Nanobody substitutions against an Arm DNA-binding domain-containing protein

Target, an Arm DNA-binding domain-containing protein from Candidatus Magnetaquicoccus inordinatus (possibly a single domain of it): MIMAQGKITKRAVDAIQAGTADQFLWDTDLKGFGLKTTTAGKKMYIIQYRHSNRLRRYTIGAHGVLTPEQARKEAIDLLAKVANGEDPAE

Starting binder, a 121-residue nanobody: QVQLQESGGGLVQAGGSLRLSCAASGRTDDDGFIGWFRQAPGKEREFVAAIIWGGKHTNYADSVKGRFTISRDNAKNTVYLQMNSLKPEDTAVYYCAALEFGGKGAVQFYWGQGTQVTVSS

This is the structural model for those sequences.
Amino acid sequence: MIMAQGKITKRAVDAIQAGTADQFLWDTDLKGFGLKTTTAGKKMYIIQYRHSNRLRRYTIGAHGVLTPEQARKEAIDLLAKVANGEDPAE
Amino acid sequence: QVQLQESGGGLVQAGGSLRLSCAASGRTDDDGFIGWFRQAPGKEREFVAAIIWGGKHTNYADSVKGRFTISRDNAKNTVYLQMNSLKPEDTAVYYCAALEFGGKGAVQFYWGQGTQVTVSS
């Protein structure tokens, strides 16, 4: 598992190459918003949050279907639901 | 520990304006999400507007686009919601919320006490 922090932009996401382990890029602009790149090269936008003291991860959608900006907007909406007590990953 | 204090609510006639403030204390590094939510009587709390790190990104609910503006004063650690062209449908308790970083990319939210906005027709 490889983890990094940085601003999630189209340029940054497009530059990521698949490796021998899953990779995570955590957005510096919106905490809890990230990008997972699998060993097969799939790039998925995610959110990660605590719900009932448990760590939860929800997949928003694929890079290419969503732009980074669209995914960040979706992440804001989903995190708003988490703030209201919902668990999108349920 | 972060504490959020809302202010600026009140009674206003339709078409009027109000500016809400959310002062954050107990935080040395503001990152990520700070925003406004509202809850009308008998309804679920809903997202209104958010501002992200350094004021570079704003996001608005469709119902308030073009009427409300969120902004941030980093020096005062305060977020503002300028509400123009207010409608009776905007009547609600308005809450400020900010992210708490829970480690390893996880987040949870801090909430203020809320401030009442009442828009009379």

The site comprised a helical stretch of the target from Arg72 to Asn84, a loop from Thr28 to Gly32, and strand residues Gln48, Tyr49, Arg50 and Leu55. Numbering runs sequentially along each chain and follows no antibody scheme. All structures were predicted, and every outcome was computed from them, not measured.

Each step altered the incumbent, meaning the best design so far. Substituted residues always belong to the binder, and the partners they touched belong to the target. The first incumbent was the starting nanobody, which could not be placed reliably on the target.

Step 1. Tryptophan went in place of Asn59 in CDR2, whose partners were unknown. The variant ranked worse and was dropped. Its placement was also uncertain, so contacts could not explain why the large aromatic side chain fared less well than the small amide.

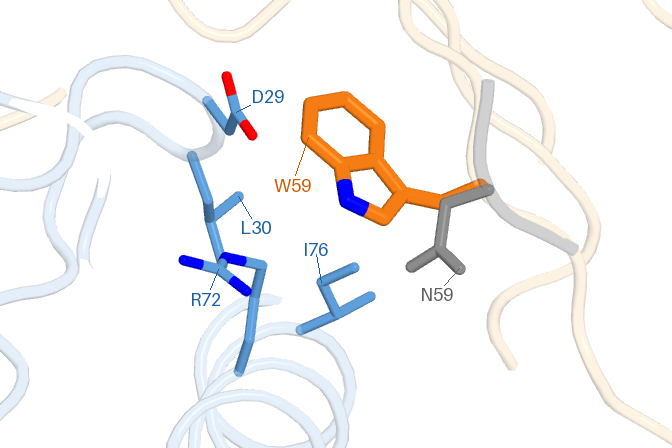
Tryptophan in place of Asn59 with target Asp29, Leu30, Arg72 and Ile76, the old binder laid onto the new pose; in close-ups the old side chain is gray, the new one orange and target residues blue. Each close-up shows one of several predicted models, with close polar atoms joined by dashes; a bond that most other predictions lack is treated as absent in the text.

Step 2. Isoleucine in place of Val107 added one carbon to a CDR3 side chain with no established partners. Predicted binding was worse, and the starting design stayed. Again there was no dependable binding mode from which to read a cause.

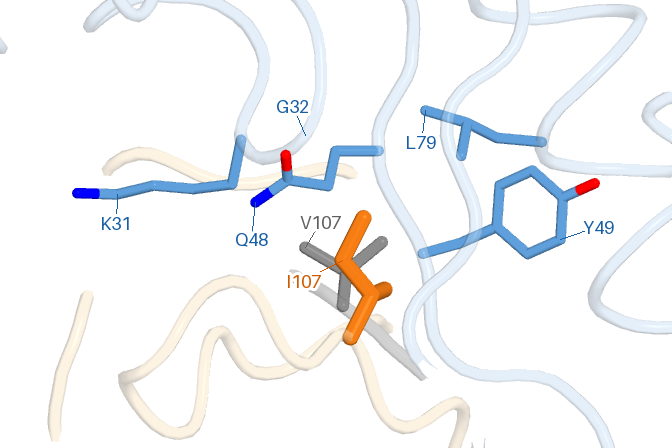
Isoleucine in place of Val107, with target Lys31, Gln48, Tyr49 and Leu79.

Step 3. The next variant had tyrosine in place of Gly32 in CDR1, tryptophan in place of Ile52 in CDR2, and leucine and tyrosine in place of Lys104 and Val107 in CDR3. None of the old residues had known contacts. It ranked worse and was discarded. Adding aromatic and hydrophobic surface had not settled the nanobody onto the target.

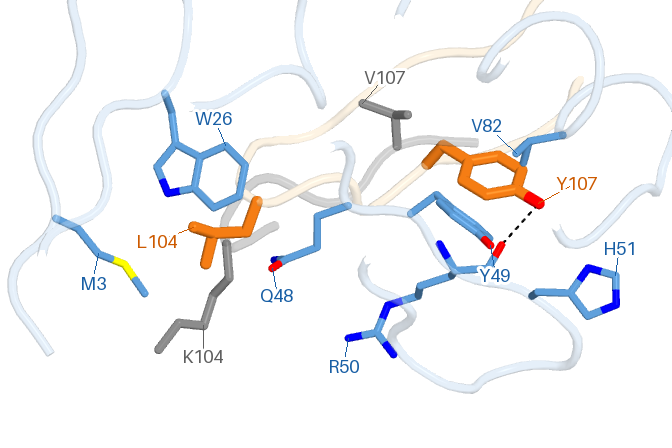
Tyrosine in place of Val107 and leucine in place of Lys104, with target Trp26, Tyr49, Arg50 and Val82.

Step 4. Serine went in place of Thr58 in CDR2 and alanine in place of Gly105 in CDR3, both positions still without defined partners. This design was predicted to bind better and became the incumbent. A definite pose emerged, with Ala105 against the target's Trp26 and Ser58 making no consistent contact. Alanine may have helped by supplying a methyl group and restricting the loop's flexibility, but the two substitutions were not separated.

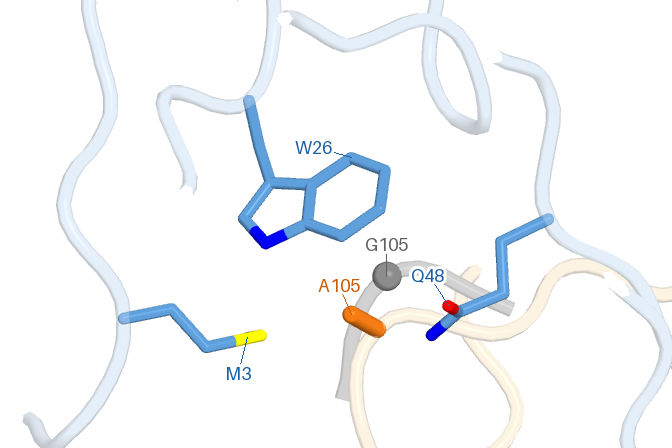
Alanine in place of Gly105, with target Met3, Trp26 and Gln48.

Step 5. Aspartate in place of the binder's Gly32 was paired with glutamate in place of His57 in CDR2. The glycine had grazed the target's Lys31, while the histidine had no regular partner. The pair ranked far worse and was not kept. The pose became unreliable. Position 32 may have lacked room for a side chain or needed glycine's backbone freedom, though either substitution could have been responsible.

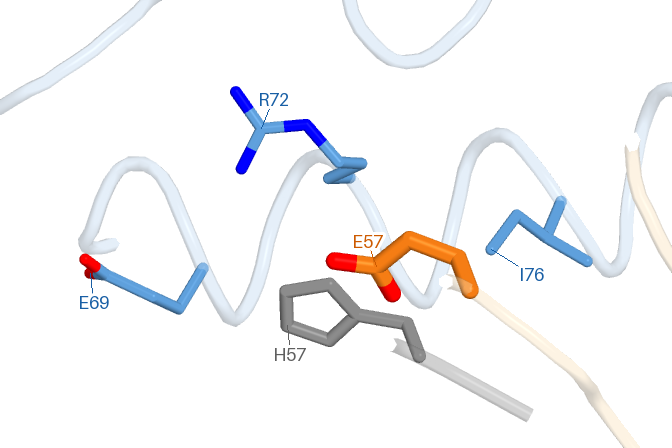
Glutamate in place of His57, with target Glu69, Arg72 and Ile76.

Step 6. This step put tyrosine in place of Asp31, leucine in place of Gly32, glutamate in place of His57 and phenylalanine in place of Asn59. The binder's Asp31 had lightly touched target Thr28, Asp29 and Lys31, and its Gly32 had brushed Lys31. His57 had no steady partner, while Asn59 lay against Ile76 and hydrogen-bonded to Asp77. Predicted binding was far worse, so the incumbent stood. No trustworthy pose remained. Phenylalanine could not have made the asparagine's hydrogen bond, one plausible cost among several simultaneous changes.

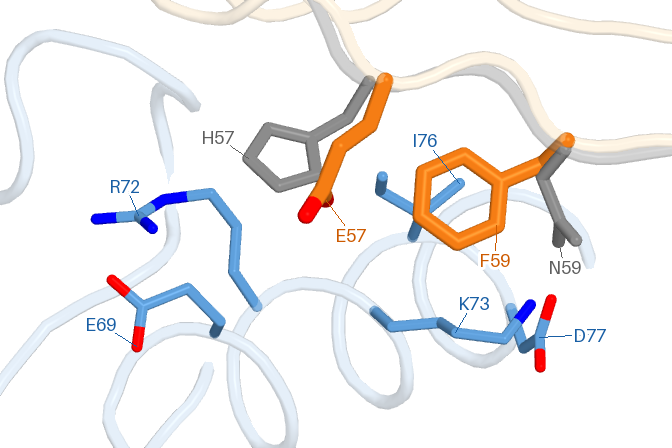
Phenylalanine in place of Asn59 and glutamate in place of His57, laid onto the earlier design's pose, with target Arg72, Lys73, Ile76 and Asp77.

Step 7. In CDR3, arginine went in place of Ala106, which had rested on the target's Tyr49 and Arg50. Alanine went in place of Phe109, which had covered Leu79 and Ala83. The result ranked better, and both were carried forward. The nanobody shifted: Arg106 lay along Arg50 despite their like charges and hydrogen-bonded to Asn53, while Ala109 retained Ala83. The binder's His57 now met Arg72 and hydrogen-bonded to Asp29, whereas its CDR3 gave up contacts with Trp26, Gln48 and Lys31. The gain may have come from this reseating as a whole.

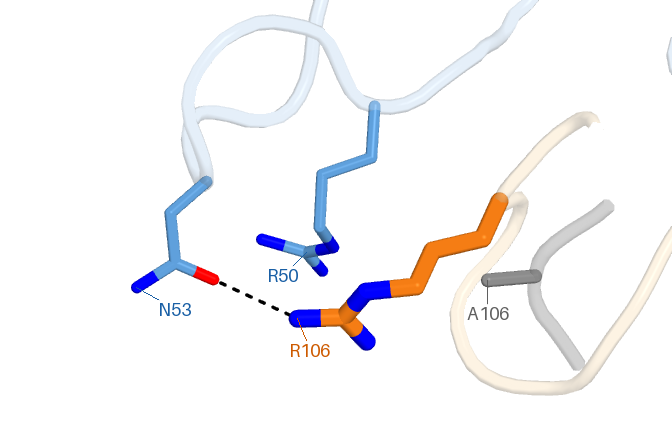
Arginine in place of Ala106, with target Arg50 and Asn53, the old binder laid onto the new pose.

Step 8. The substitutions were glycine in place of Lys56, isoleucine in place of Phe101, leucine in place of Ala105 and threonine in place of Gln108. Lys56 and Gln108 had no consistent contacts. Phe101 in CDR3 had touched target Lys31, Gly32 and Leu79, and Ala105 had sat against Tyr49 while making a backbone-to-backbone hydrogen bond with Arg50. The ranking was essentially unchanged, and the incumbent stayed. Ile101 kept only Lys31, adding a backbone hydrogen bond to it. Leu105 preserved the bond to Arg50 and spread over Lys31, Gln48, Tyr49 and Leu55. Gains and losses may have cancelled.

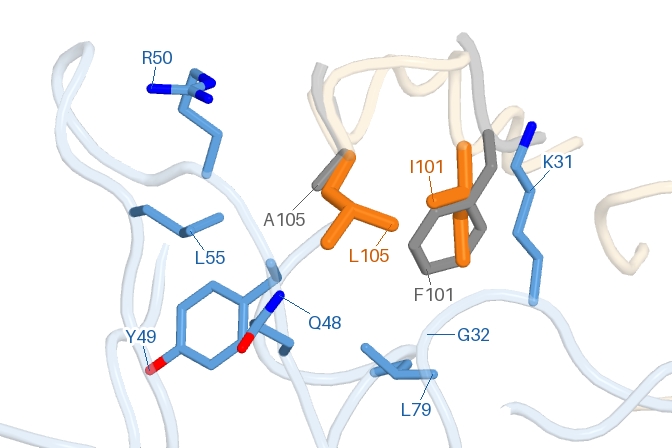
Leucine in place of Ala105 and isoleucine in place of Phe101, with target Lys31, Gln48, Tyr49, Arg50 and Leu55.

Step 9. Phenylalanine went in place of His57, which had lain against the target's Asp29 and Arg72 and hydrogen-bonded to the aspartate. The variant was predicted to bind worse and was set aside. Phe57 lost both partners and only skimmed Lys73. Since this substitution came alone, it suggested that the charged patch needed polar atoms, which a ring of similar size did not supply.

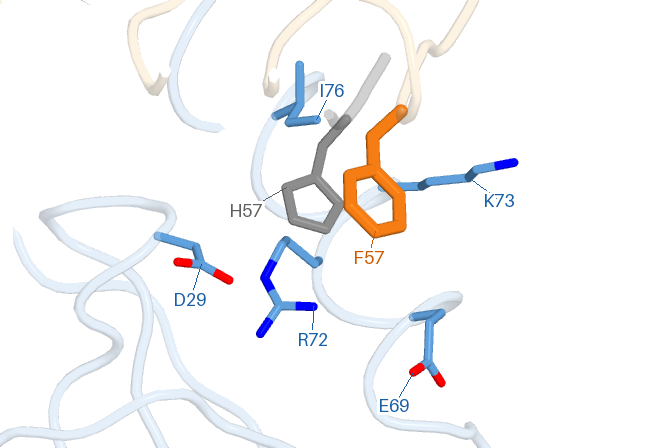
Phenylalanine in place of His57, with target Asp29, Arg72 and Lys73.

Step 10. Alanine in place of Leu99 came with leucine in place of Phe101. These CDR3 residues had contacted target Ala83 and the group of Lys31, Gly32 and Leu79, respectively. Predicted binding stayed about level, and neither was adopted. Ala99 scarcely reached Ala83, Leu101 touched Lys31 and bonded to it through its backbone, and the binder's Ser58 gained a backbone hydrogen bond to Lys73. Position 101 apparently did not require a ring.

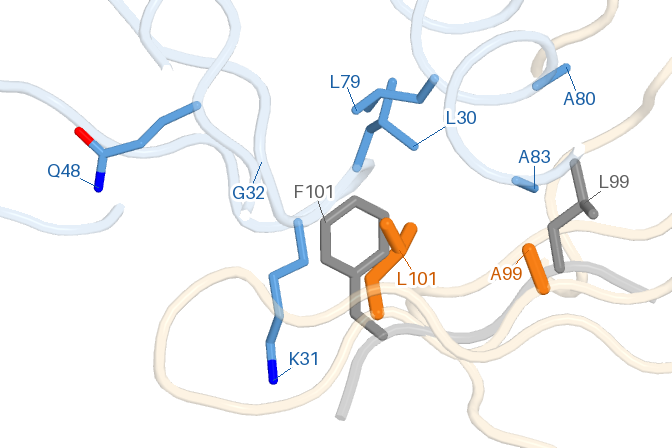
Leucine in place of Phe101 and alanine in place of Leu99, with target Lys31, Leu79 and Ala83.

Step 11. Glutamine went in place of the binder's Asp31, which had formed a salt bridge with the target's Lys31. Tryptophan went in place of Asn59, which had nestled against Lys73 and Ile76 and hydrogen-bonded to the Lys73 backbone. This variant ranked far worse and was rejected. It could no longer be positioned with confidence. Glutamine removed the charge behind the salt bridge, and tryptophan may have crowded the helix. Steps 1 and 6 had also fared poorly with an aromatic residue at 59.

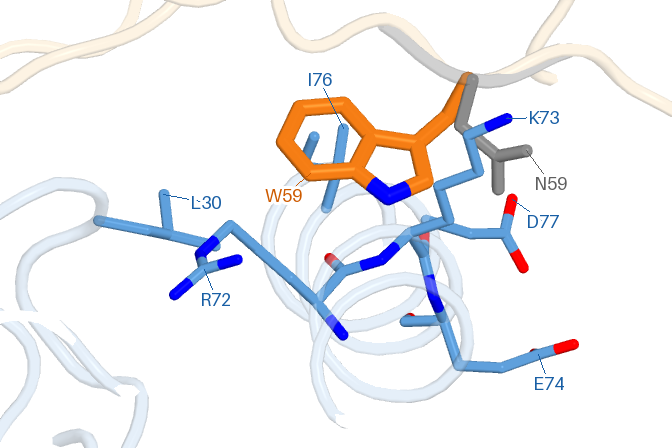
Tryptophan in place of Asn59, laid onto the earlier design's pose, with target Lys73, Ile76 and Asp77.

Step 12. Leucine went in place of Phe33 in CDR1, which had pressed against Ile76, Leu79 and Ala80 of the target helix. The design was predicted to bind far better and took over as the incumbent. Leu33 touched Leu30, Ile76 and Ala80, linking the target's loop and helix. The binder's Asp31 gained a backbone-to-backbone hydrogen bond with Lys31, its Ile52 reached Arg72, and its framework Phe47 reached Lys81, although His57 left Asp29. The smaller, branched side chain probably fitted this hydrophobic patch better and let neighboring residues settle in.

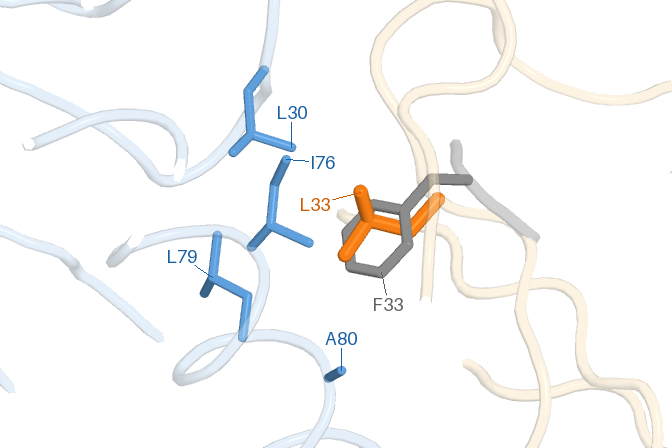
Leucine in place of Phe33, with target Leu30, Ile76, Leu79 and Ala80.

Step 13. Glycine in place of Ser58 was combined with tyrosine in place of Phe101. The serine had made glancing contact with target Lys73 and Ile76, and the phenylalanine had leaned on Lys31 and Leu79. The ranking was far worse, leaving the incumbent unchanged. Gly58 had no steady partner, while Tyr101 met Lys31, Gly32 and Gln48 and hydrogen-bonded to the Gln48 backbone. The pose moved, separating the binder's Leu33 from Leu30 and Ala80 and exchanging Asp31's backbone bond with Lys31 for a salt bridge. Undoing the fit gained in step 12 probably outweighed the new contacts.

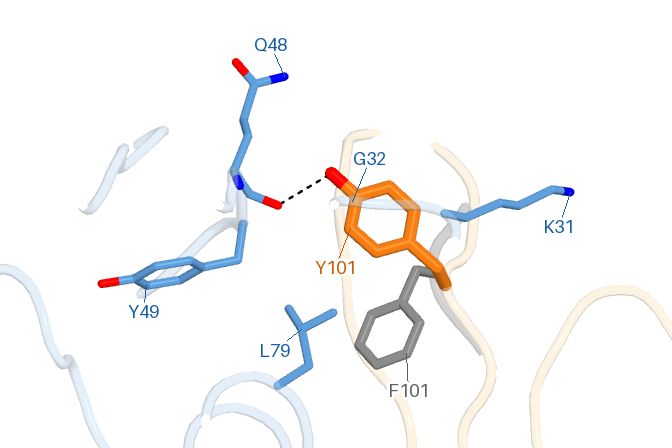
Tyrosine in place of Phe101, with target Lys31, Gly32, Gln48 and Leu79.

Step 14. This variant carried threonine in place of Ile52, tyrosine in place of Phe101, arginine in place of Gly102 and isoleucine in place of Val107. Ile52 had contacted target Leu30, Arg72 and Ile76, and Phe101 had contacted Lys31 and Leu79. Gly102 had just reached Lys31, and Val107 had rested on Ala83. It ranked about the same and was not retained. Thr52 made only faint contacts and Arg102 no consistent ones, but Ile107 extended across Leu79, Val82 and Ala83, perhaps compensating. Tyr101 repeated its step 13 contacts, so the earlier drop may have owed more to Gly58 or to that particular combination.

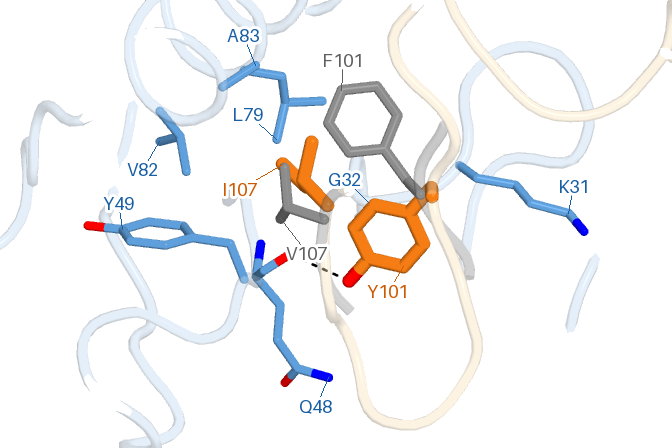
Isoleucine in place of Val107 and tyrosine in place of Phe101, with target Lys31, Gln48, Leu79, Val82 and Ala83.

Step 15. Serine went in place of Leu33, which had bridged target Leu30, Ile76 and Ala80. Alanine went in place of Gly102, at the edge of Lys31. The variant was predicted to bind far worse and was abandoned. The model no longer gave a reliable pose. Serine was the likelier cause, being too short and polar for the hydrophobic patch, whereas the step 14 variant had accommodated even arginine at 102.

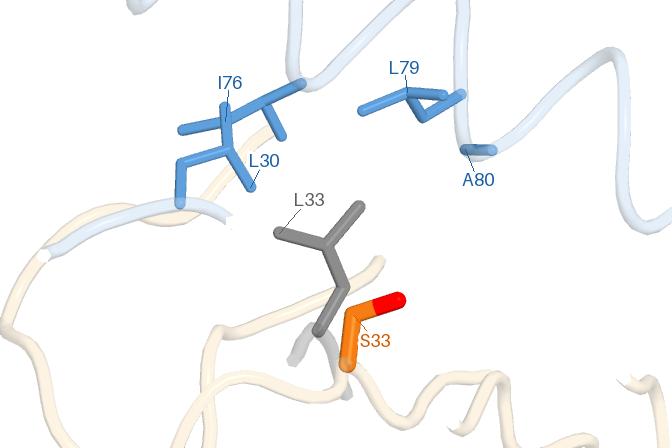
Serine in place of Leu33, with target Leu30, Ile76, Leu79 and Ala80.

Step 16. CDR2 received threonine in place of Gly55 and glutamate in place of His57, and CDR3 received isoleucine in place of Phe101 and serine in place of Lys104. Gly55 had no regular partner, His57 had touched target Arg72 and Lys73, Phe101 had touched Lys31 and Leu79, and the backbone of Lys104 had hydrogen-bonded to Arg50. The design ranked better, and all four entered the incumbent. Thr55 reached Asp29, and Glu57 formed a salt bridge with Arg72 despite lying near the negative Asp29. Ile101 kept Lys31, Ser104 kept the backbone bond, and the binder's Trp111 met Asn84. The salt bridge plausibly helped, though no substitution was isolated. Glu57 had also appeared in steps 5 and 6, so its effect presumably depended on the pose or the accompanying changes.

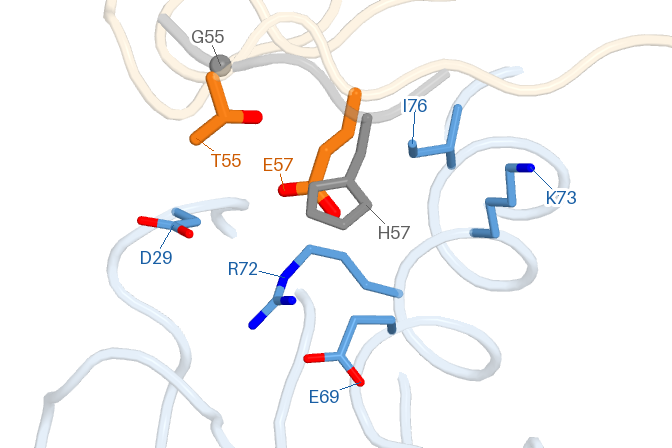
Glutamate in place of His57 and threonine in place of Gly55, with target Asp29, Arg72 and Lys73.

Step 17. Proline went in place of Ile101, which had lain against the target's Lys31, and glycine in place of Arg106, which had sat near the like-charged Arg50. Predicted binding was worse, and the incumbent remained. Pro101 still touched Lys31, and Gly106 grazed Arg50. However, the binder's Ala105 lost both Tyr49 and its backbone bond with Arg50, and Leu33 lost Leu79. Proline and glycine both alter backbone preferences, and a reshaped CDR3 may have cost more than relieving the repulsion gained.

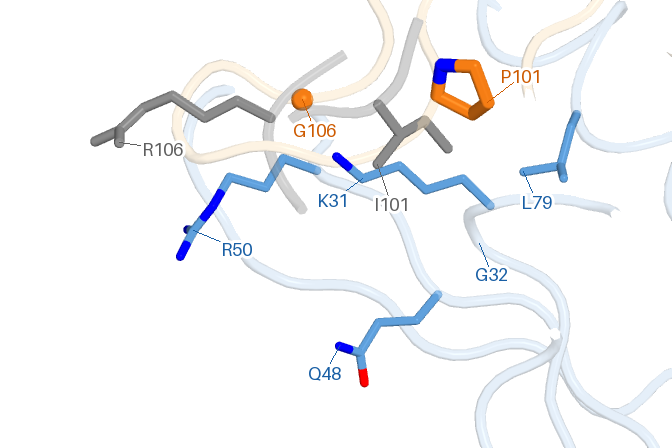
Proline in place of Ile101 and glycine in place of Arg106, with target Lys31, Gln48 and Arg50.

Step 18. Glutamate in place of Asp30 in CDR1 accompanied leucine in place of Ile101. The aspartate had only brushed target Asp29, and the isoleucine had contacted Lys31. The ranking hardly moved, and the incumbent was kept. Glu30 stayed peripheral, while Leu101 added Tyr49. Both substitutions conserved the side chain's chemistry, which probably explained the lack of effect.

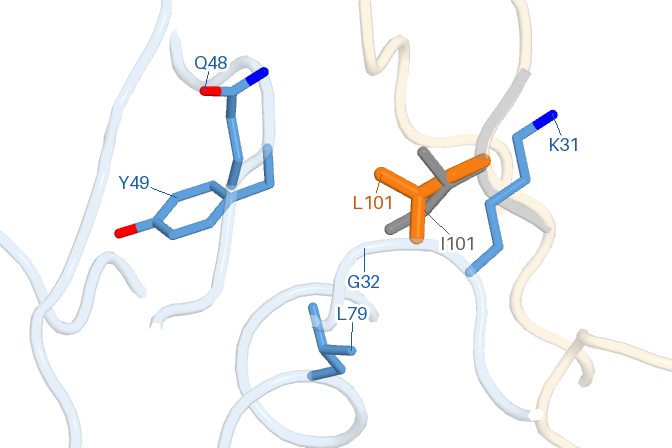
Leucine in place of Ile101, with target Lys31, Gln48 and Tyr49.

The best design overall was that of step 16, which also carried the substitutions of steps 4, 7 and 12. It ranked far better than the start and had a confidently predicted interface.

Final binder: QVQLQESGGGLVQAGGSLRLSCAASGRTDDDGLIGWFRQAPGKEREFVAAIIWGTKESNYADSVKGRFTISRDNAKNTVYLQMNSLKPEDTAVYYCAALEIGGSARVQAYWGQGTQVTVSS

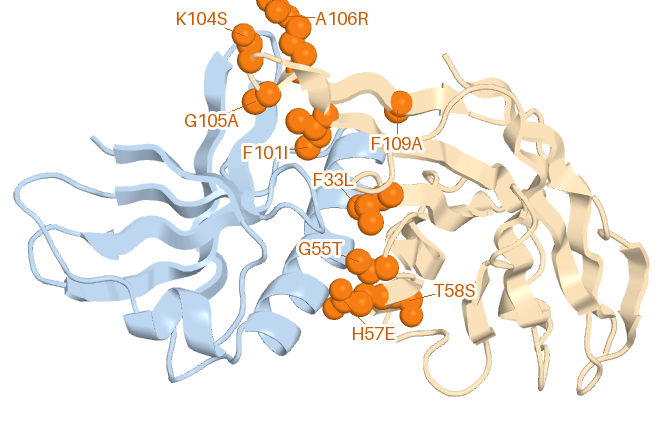
The final complex, with the target pale blue, the binder pale orange and side chains that differ from the start as orange spheres.

Against this target, the predictions favored a medium-sized aliphatic residue at binder position 33, supported by Ile52, on the hydrophobic surface around target Leu30, Ile76 and Leu79. Leucine there was the clearest single gain over phenylalanine, and the variant with serine lost its pose. The binder's framework residues Phe37, Arg45, Phe47 and Trp111, with Leu99, Val107 and Ala109 of CDR3, covered the target helix from Asp77 to Asn84.

Around that core, the predictions favored a polar residue at binder position 57, finally a glutamate paired with target Arg72, and the small amide of Asn59 against the helix backbone. Main-chain hydrogen bonds joined the binder's Asp31 to target Lys31, and its Ser104 and Ala105 to target Arg50. Binder position 101 accepted phenylalanine, isoleucine or leucine. They disfavored aromatics at 59, phenylalanine at 57, and, less certainly because these changes never came alone, replacing the binder's Asp31 or Gly32, glycine at 58, or proline at 101 with glycine at 106.